Researcher: The target is a DUF6922 domain-containing protein from the Parcubacteria group, possibly just one domain of it. Its site is mostly helical, with a short loop, and the binder is a nanobody.

Target sequence: MQKLPQIFKSILWAHDFDKCDPEKMKKTIIIQALSYGTLDHWNWIRSFYGDAEITNILSSVPMTEIRSKTRALIETIFNFNDWNYAPRGSK

Starting nanobody: QVQLVESGGGSAQPGGSLRLSCAVSGSISSDILMGWFRQAPGKQRELVARIFDALGFINYADSVKGRFTISRDNGWNTVYLQSNSLKPEDSAVYYCNVISFGGRMEDYDEYWGQGTQVTVSS

Modeller: Structures and outcomes alike are computed, not measured in an assay. Numbering is sequential along each chain. The site spans parts of target Leu34 to Arg46 and Lys69 to Ile77. Every substitution is in the binder, and the running best begins as the starting design.

Researcher: Imagine a variant differing only by Leu55Ile/Asn59Ser. How does its affinity compare?

Modeller: Predicted affinity is comparable. In CDR2, Ile55 keeps leucine's packing on target Leu39 and Asn43 but loses Ile77 and a backbone hydrogen bond to Arg46. Ser59 gives up a faint touch on target Thr76. Neither substitution is kept.

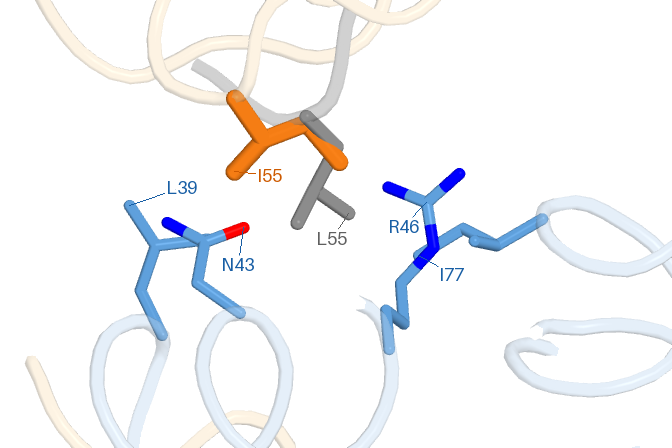
Leu55Ile near target Leu39, Asn43, Arg46 and Ile77, with the old side chain gray, the new one orange and target residues blue. Here and below, any dashes link polar atoms that lie close in one sampled model; the text goes by what most predictions agree on, which may be fewer bonds.

Researcher: What does Met105Leu do to the bound state?

Modeller: It is predicted to be destabilised. Met105, in CDR3, lies against target Thr38, Leu39 and Trp42, with a backbone-to-backbone hydrogen bond to Gly37. The leucine variant cannot be placed reliably, so I can only infer that a flexible, unbranched chain fits better here.

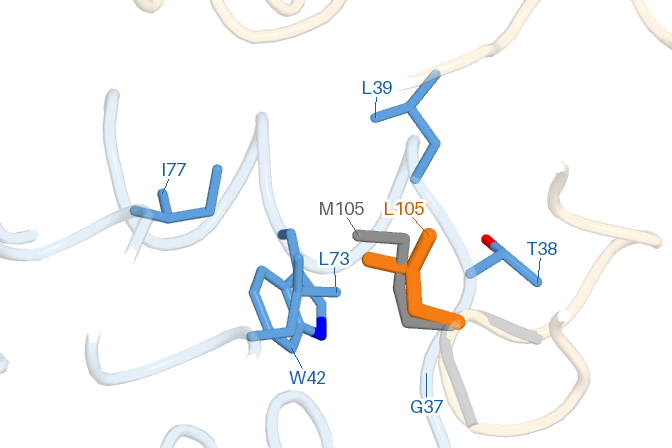
Met105Leu near target Gly37, Thr38, Leu39 and Trp42.

Researcher: True or false: the Ile99Thr variant outperforms the running best.

Modeller: False, a tie is predicted. Ile99, in CDR3, rests on target Leu73, while the smaller, polar threonine makes no lasting contact. That hydrophobic contact seems dispensable.

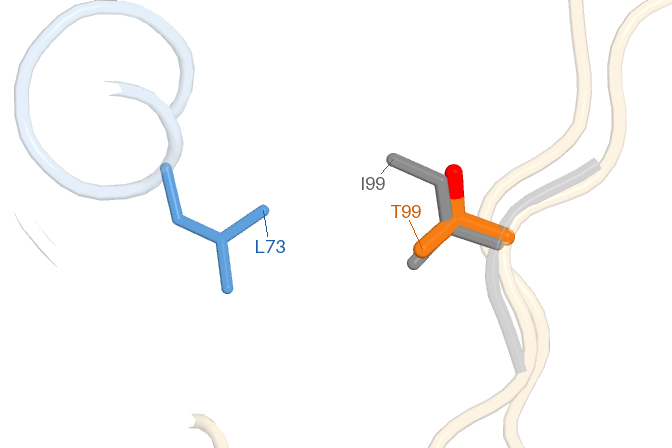
Ile99Thr beside target Leu73.

Researcher: Does Asp31Leu give better affinity?

Modeller: No, computed affinity is about equal. Both side chains at this CDR1 position lean on target Leu39, so trading a charge for a hydrocarbon brings no new partner.

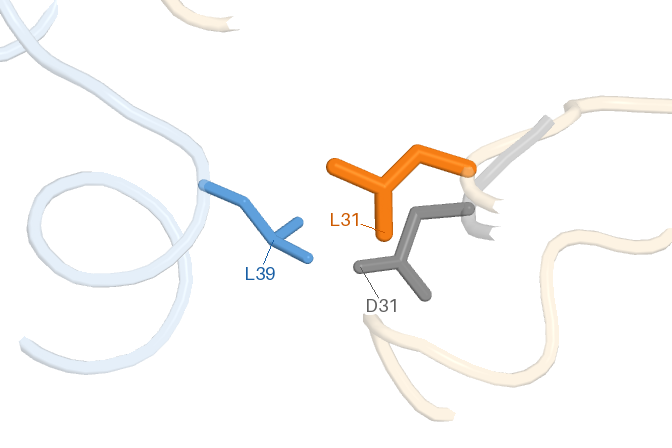
Asp31Leu beside target Leu39.

Researcher: Is Tyr108Val an affinity-maturing change?

Modeller: No, it erodes predicted affinity. The ring of Tyr108, in CDR3, covers target Leu73, and valine leaves the binding arrangement uncertain. It is also hydrophobic, but may be too short.

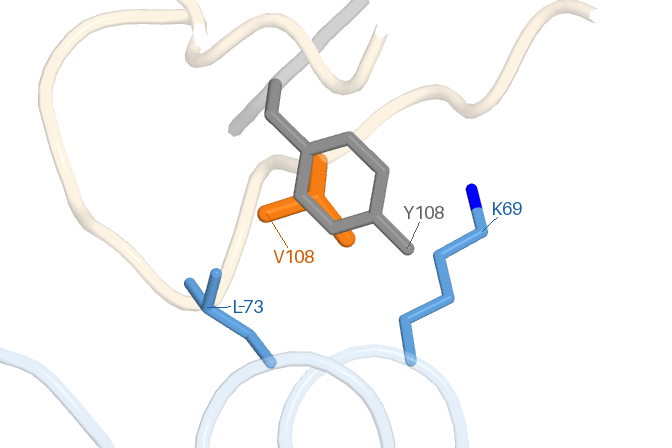
Tyr108Val near target Lys69 and Leu73.

Researcher: Up, down or flat: how does Leu55Pro affect binding?

Modeller: Flat, as modelled. Proline loses leucine's hold on target Leu39, Asn43, Arg46 and Ile77, and binder Ala54 and Phe57 each lose a contact. Binder Phe52 gains packing on Ile77, and Glu106 on target Arg67, which may compensate.

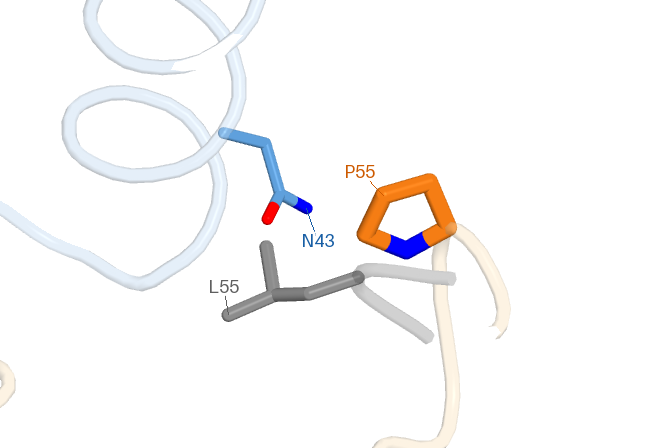
Leu55Pro near target Asn43, with the old binder laid onto the new pose.

Researcher: Suppose the only difference is Tyr108Arg. How does affinity compare?

Modeller: It is expected to be roughly unchanged. Packing on target Leu73 gives way to a hydrogen bond with the Lys69 backbone, while binder Arg104 loses its bond to the target Tyr36 backbone. Unlike valine, a long polar chain apparently finds another foothold.

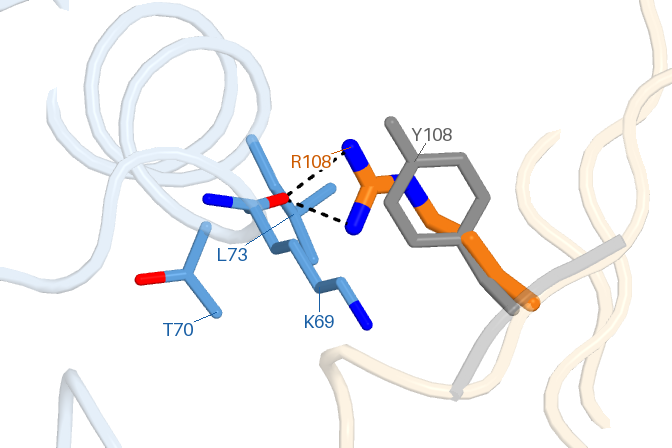
Tyr108Arg near target Lys69, Thr70 and Leu73.

Researcher: How does Asn59Ser/Tyr108Leu affect the bound state?

Modeller: The prediction is a less stable complex. Asn59 only grazes target Thr76 and Tyr108 covers Leu73, but the variant has no trustworthy pose for comparison. Ser59 also appears in an earlier tie, so I suspect leucine shares valine's shortcoming, though the pair does not isolate it.

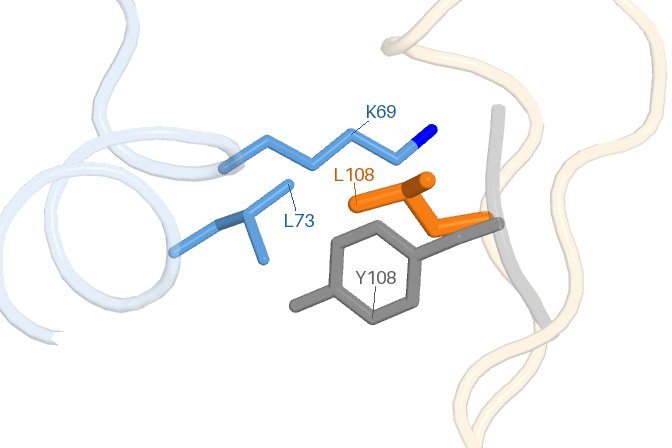
Tyr108Leu near target Lys69 and Leu73.

Researcher: True or false: the Arg50Met variant beats the running best.

Modeller: False, they are predicted to tie. Arg50, in CDR2, packs against target Thr76 and hydrogen-bonds to it. Methionine merely brushes it, suggesting that bond contributes little.

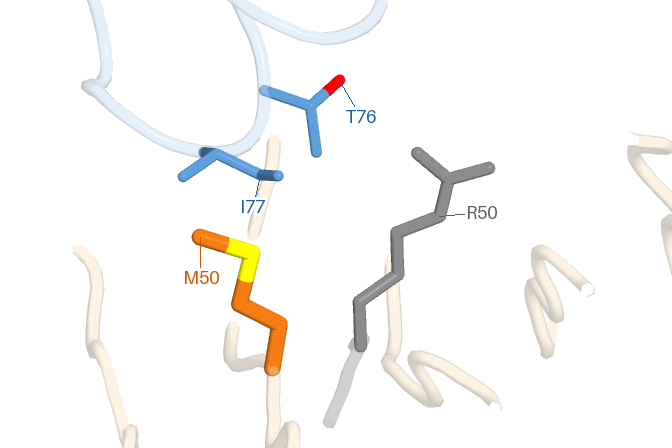
Arg50Met near target Thr76 and Ile77.

Researcher: Does Arg104Lys improve affinity?

Modeller: No, predicted affinity is about the same. Lysine keeps the positive charge in CDR3 but loses the hydrogen bond to the target Tyr36 backbone, only skimming Tyr36, Gly37 and Thr38. This bond also looks optional.

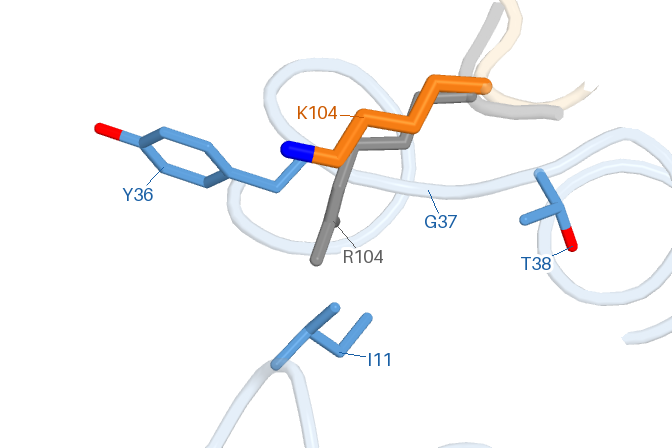
Arg104Lys near target Tyr36, Gly37 and Thr38.

Researcher: Does Ala54Gly mature affinity?

Modeller: No, modelled affinity stays flat. Removing this CDR2 methyl group costs the packing on target Leu39, but the backbone hydrogen bond to Asn43 needs no side chain and survives. The starting design remains the running best.

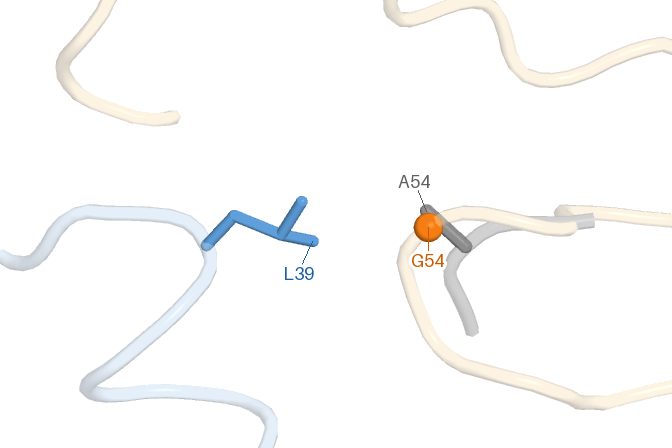
Ala54Gly beside target Leu39.

Researcher: Up, down or flat for Phe57Ile?

Modeller: Predicted binding goes up, making this the running best. In CDR2, Phe57 sits on target Thr76 and Ile77, whereas isoleucine sits on Arg46 and Ile77. Binder Phe52 gains packing on Ile77 and Leu55 on Arg46, while Arg50 shifts its hydrogen bond to the Thr76 backbone. The smaller side chain probably lets the loop settle closer.

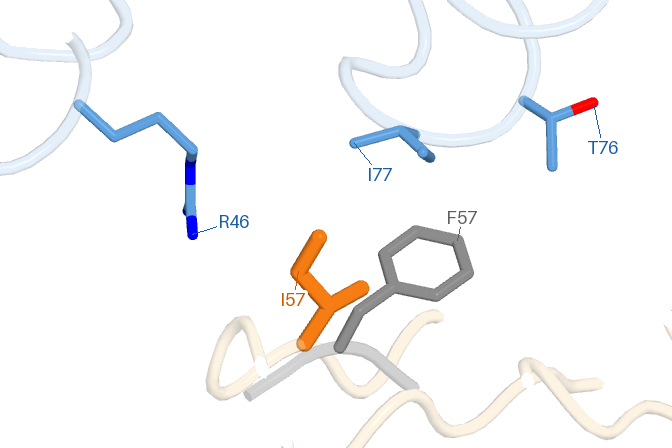
Phe57Ile near target Arg46, Thr76 and Ile77.

Researcher: Imagine adding only Gly103Tyr. How does affinity compare?

Modeller: Predicted affinity is higher, so Tyr103 joins Ile57 in the running best. The CDR3 glycine hardly reaches target Thr38 and Leu39, whereas tyrosine packs against Thr38, and binder Leu55 gains target Trp42. The ring plausibly covers surface that glycine leaves bare.

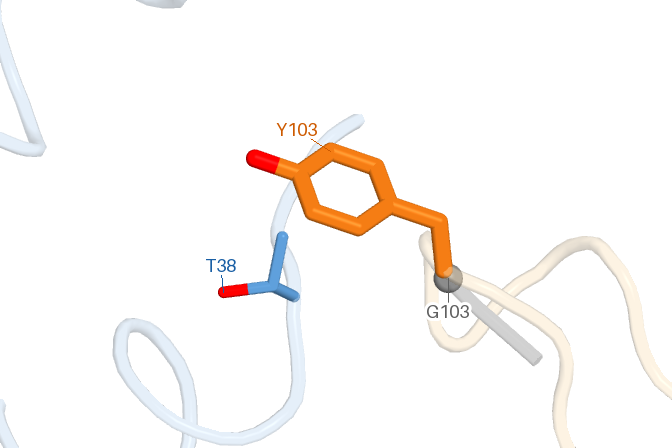
Gly103Tyr beside target Thr38.

Researcher: What is the impact of Ile57Trp on the bound state?

Modeller: It is strongly destabilised in the prediction. Tryptophan keeps target Arg46 but loses Ile77. Binder Leu55 also comes off target Trp42, and Glu106 loses its packing on target Thr70. Since isoleucine also beats phenylalanine, I infer that bulky rings hinder close seating here.

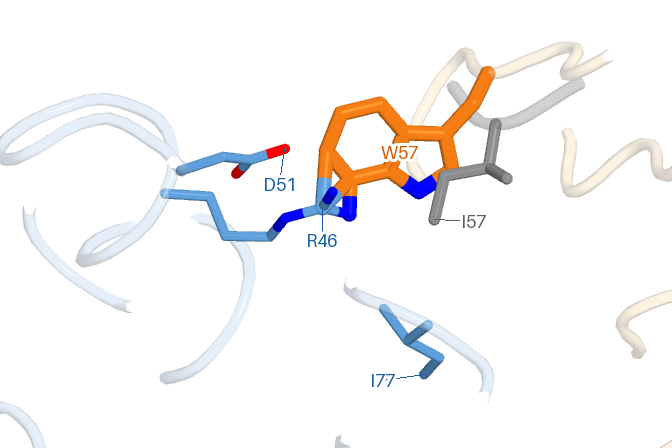
Ile57Trp near target Arg46, Asp51 and Ile77.

Researcher: True or false: Leu55Pro, on the current running best, outperforms it.

Modeller: False, it is predicted to do far worse. Leu55 now packs against target Leu39, Trp42, Asn43 and Ile77, with its backbone bonded to Arg46, whereas proline just grazes Asn43. Binder Ala54 loses Leu39 and Asn43, and Ile57 loses Ile77. New packing by binder Phe52 on Leu39 and Ile99 on Leu73 does not make up for it. Given the earlier tie, proline's rigid ring seems costly once the loop is better seated.

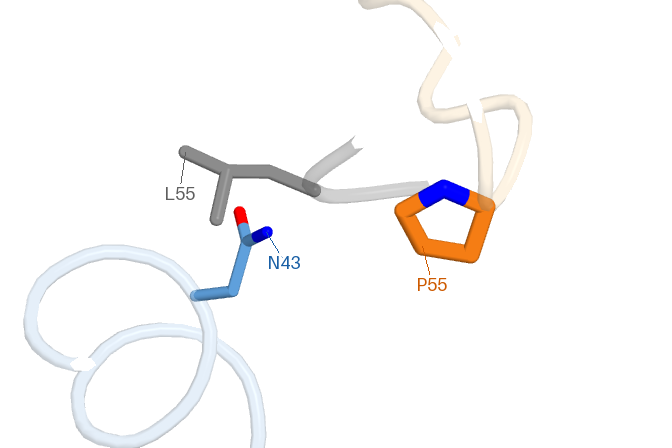
Leu55Pro near target Asn43, with the old binder laid onto the new pose.

Researcher: Does Arg50Asn/Tyr108Trp give better affinity?

Modeller: No, about equal affinity is expected, and neither is kept. Asn50 retains the bond to the target Thr76 backbone, and binder Leu33 takes over the packing there. Trp108 reproduces what tyrosine does in the running best, lying on target Lys69 and Leu73 and hydrogen-bonding with Lys69. Another large ring seems to serve.

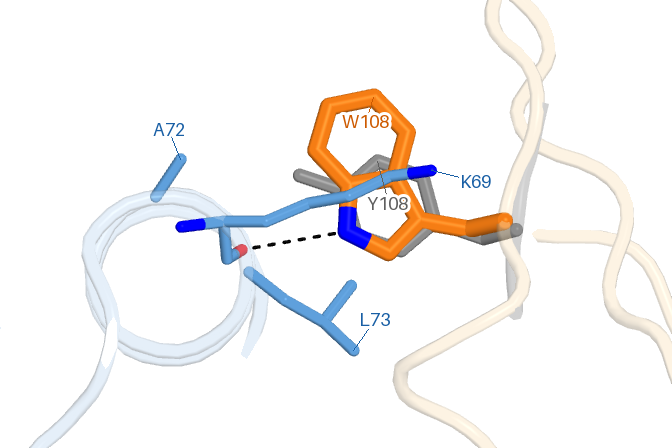
Tyr108Trp near target Lys69, Ala72 and Leu73.

Researcher: Is Phe52Tyr/Glu106Ala affinity-maturing?

Modeller: Yes, it matures predicted affinity, and both are carried forward. Tyr52, in CDR2, packs against target Ile77 as phenylalanine does. Ala106, in CDR3, still rests on target Thr70 but gives up a hydrogen bond to it and a salt bridge with Arg67. Binder Arg104 no longer sits near the like charge of Arg67, which may help, though Ala54 loses its bond to Asn43 and Ile57 its packing on Arg46. The contacts do not clearly explain the gain, and neither substitution can take sole credit.

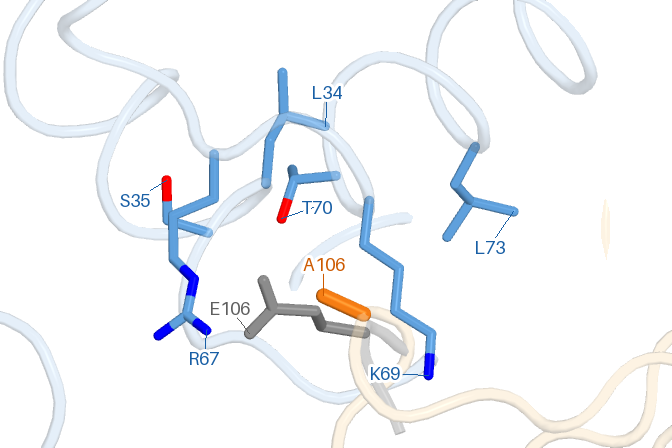
Glu106Ala near target Arg67, Lys69, Thr70 and Leu73.

Researcher: Which design is best overall?

Modeller: The one carrying Phe52Tyr/Phe57Ile/Gly103Tyr/Glu106Ala. It is predicted to bind far better than the start, with a confidently modelled interface.

Final nanobody: QVQLVESGGGSAQPGGSLRLSCAVSGSISSDILMGWFRQAPGKQRELVARIYDALGIINYADSVKGRFTISRDNGWNTVYLQSNSLKPEDSAVYYCNVISFGYRMADYDEYWGQGTQVTVSS

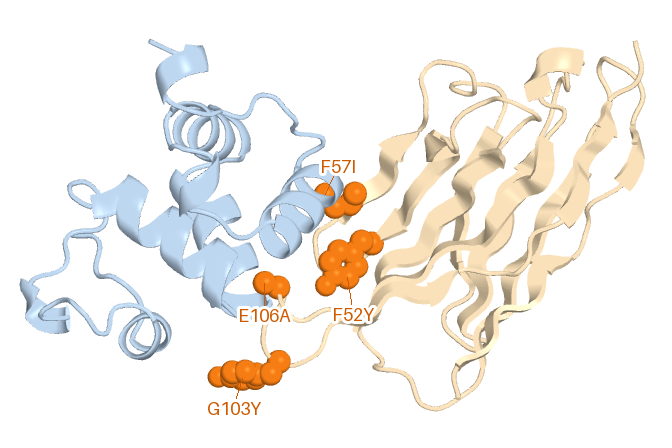
The whole final complex, with the target pale blue, the binder pale orange and the side chains that differ from the start as orange spheres.

Researcher: What does this target want from a binder?

Modeller: The predictions favor close, largely hydrophobic packing from CDR2 and CDR3. In CDR2, that means leucine at binder position 55, spanning target Leu39, Trp42, Asn43, Arg46 and Ile77, with a compact isoleucine at 57 and an aromatic ring at 52 against Ile77.

In CDR3, they favor tyrosine at 103 on target Thr38, methionine at 105 across Gly37, Thr38, Leu39 and Trp42, and a large ring or long polar chain at 108 by Lys69 and Leu73. Alanine at 106 suits at least alongside Tyr52, so the salt bridge appears unnecessary. Binder positions 31, 50, 54, 99 and 104 tolerate the substitutions tried.

The predictions argue against tryptophan at 57, leucine at 105, valine and probably leucine at 108, and proline at 55 once CDR2 is closely seated.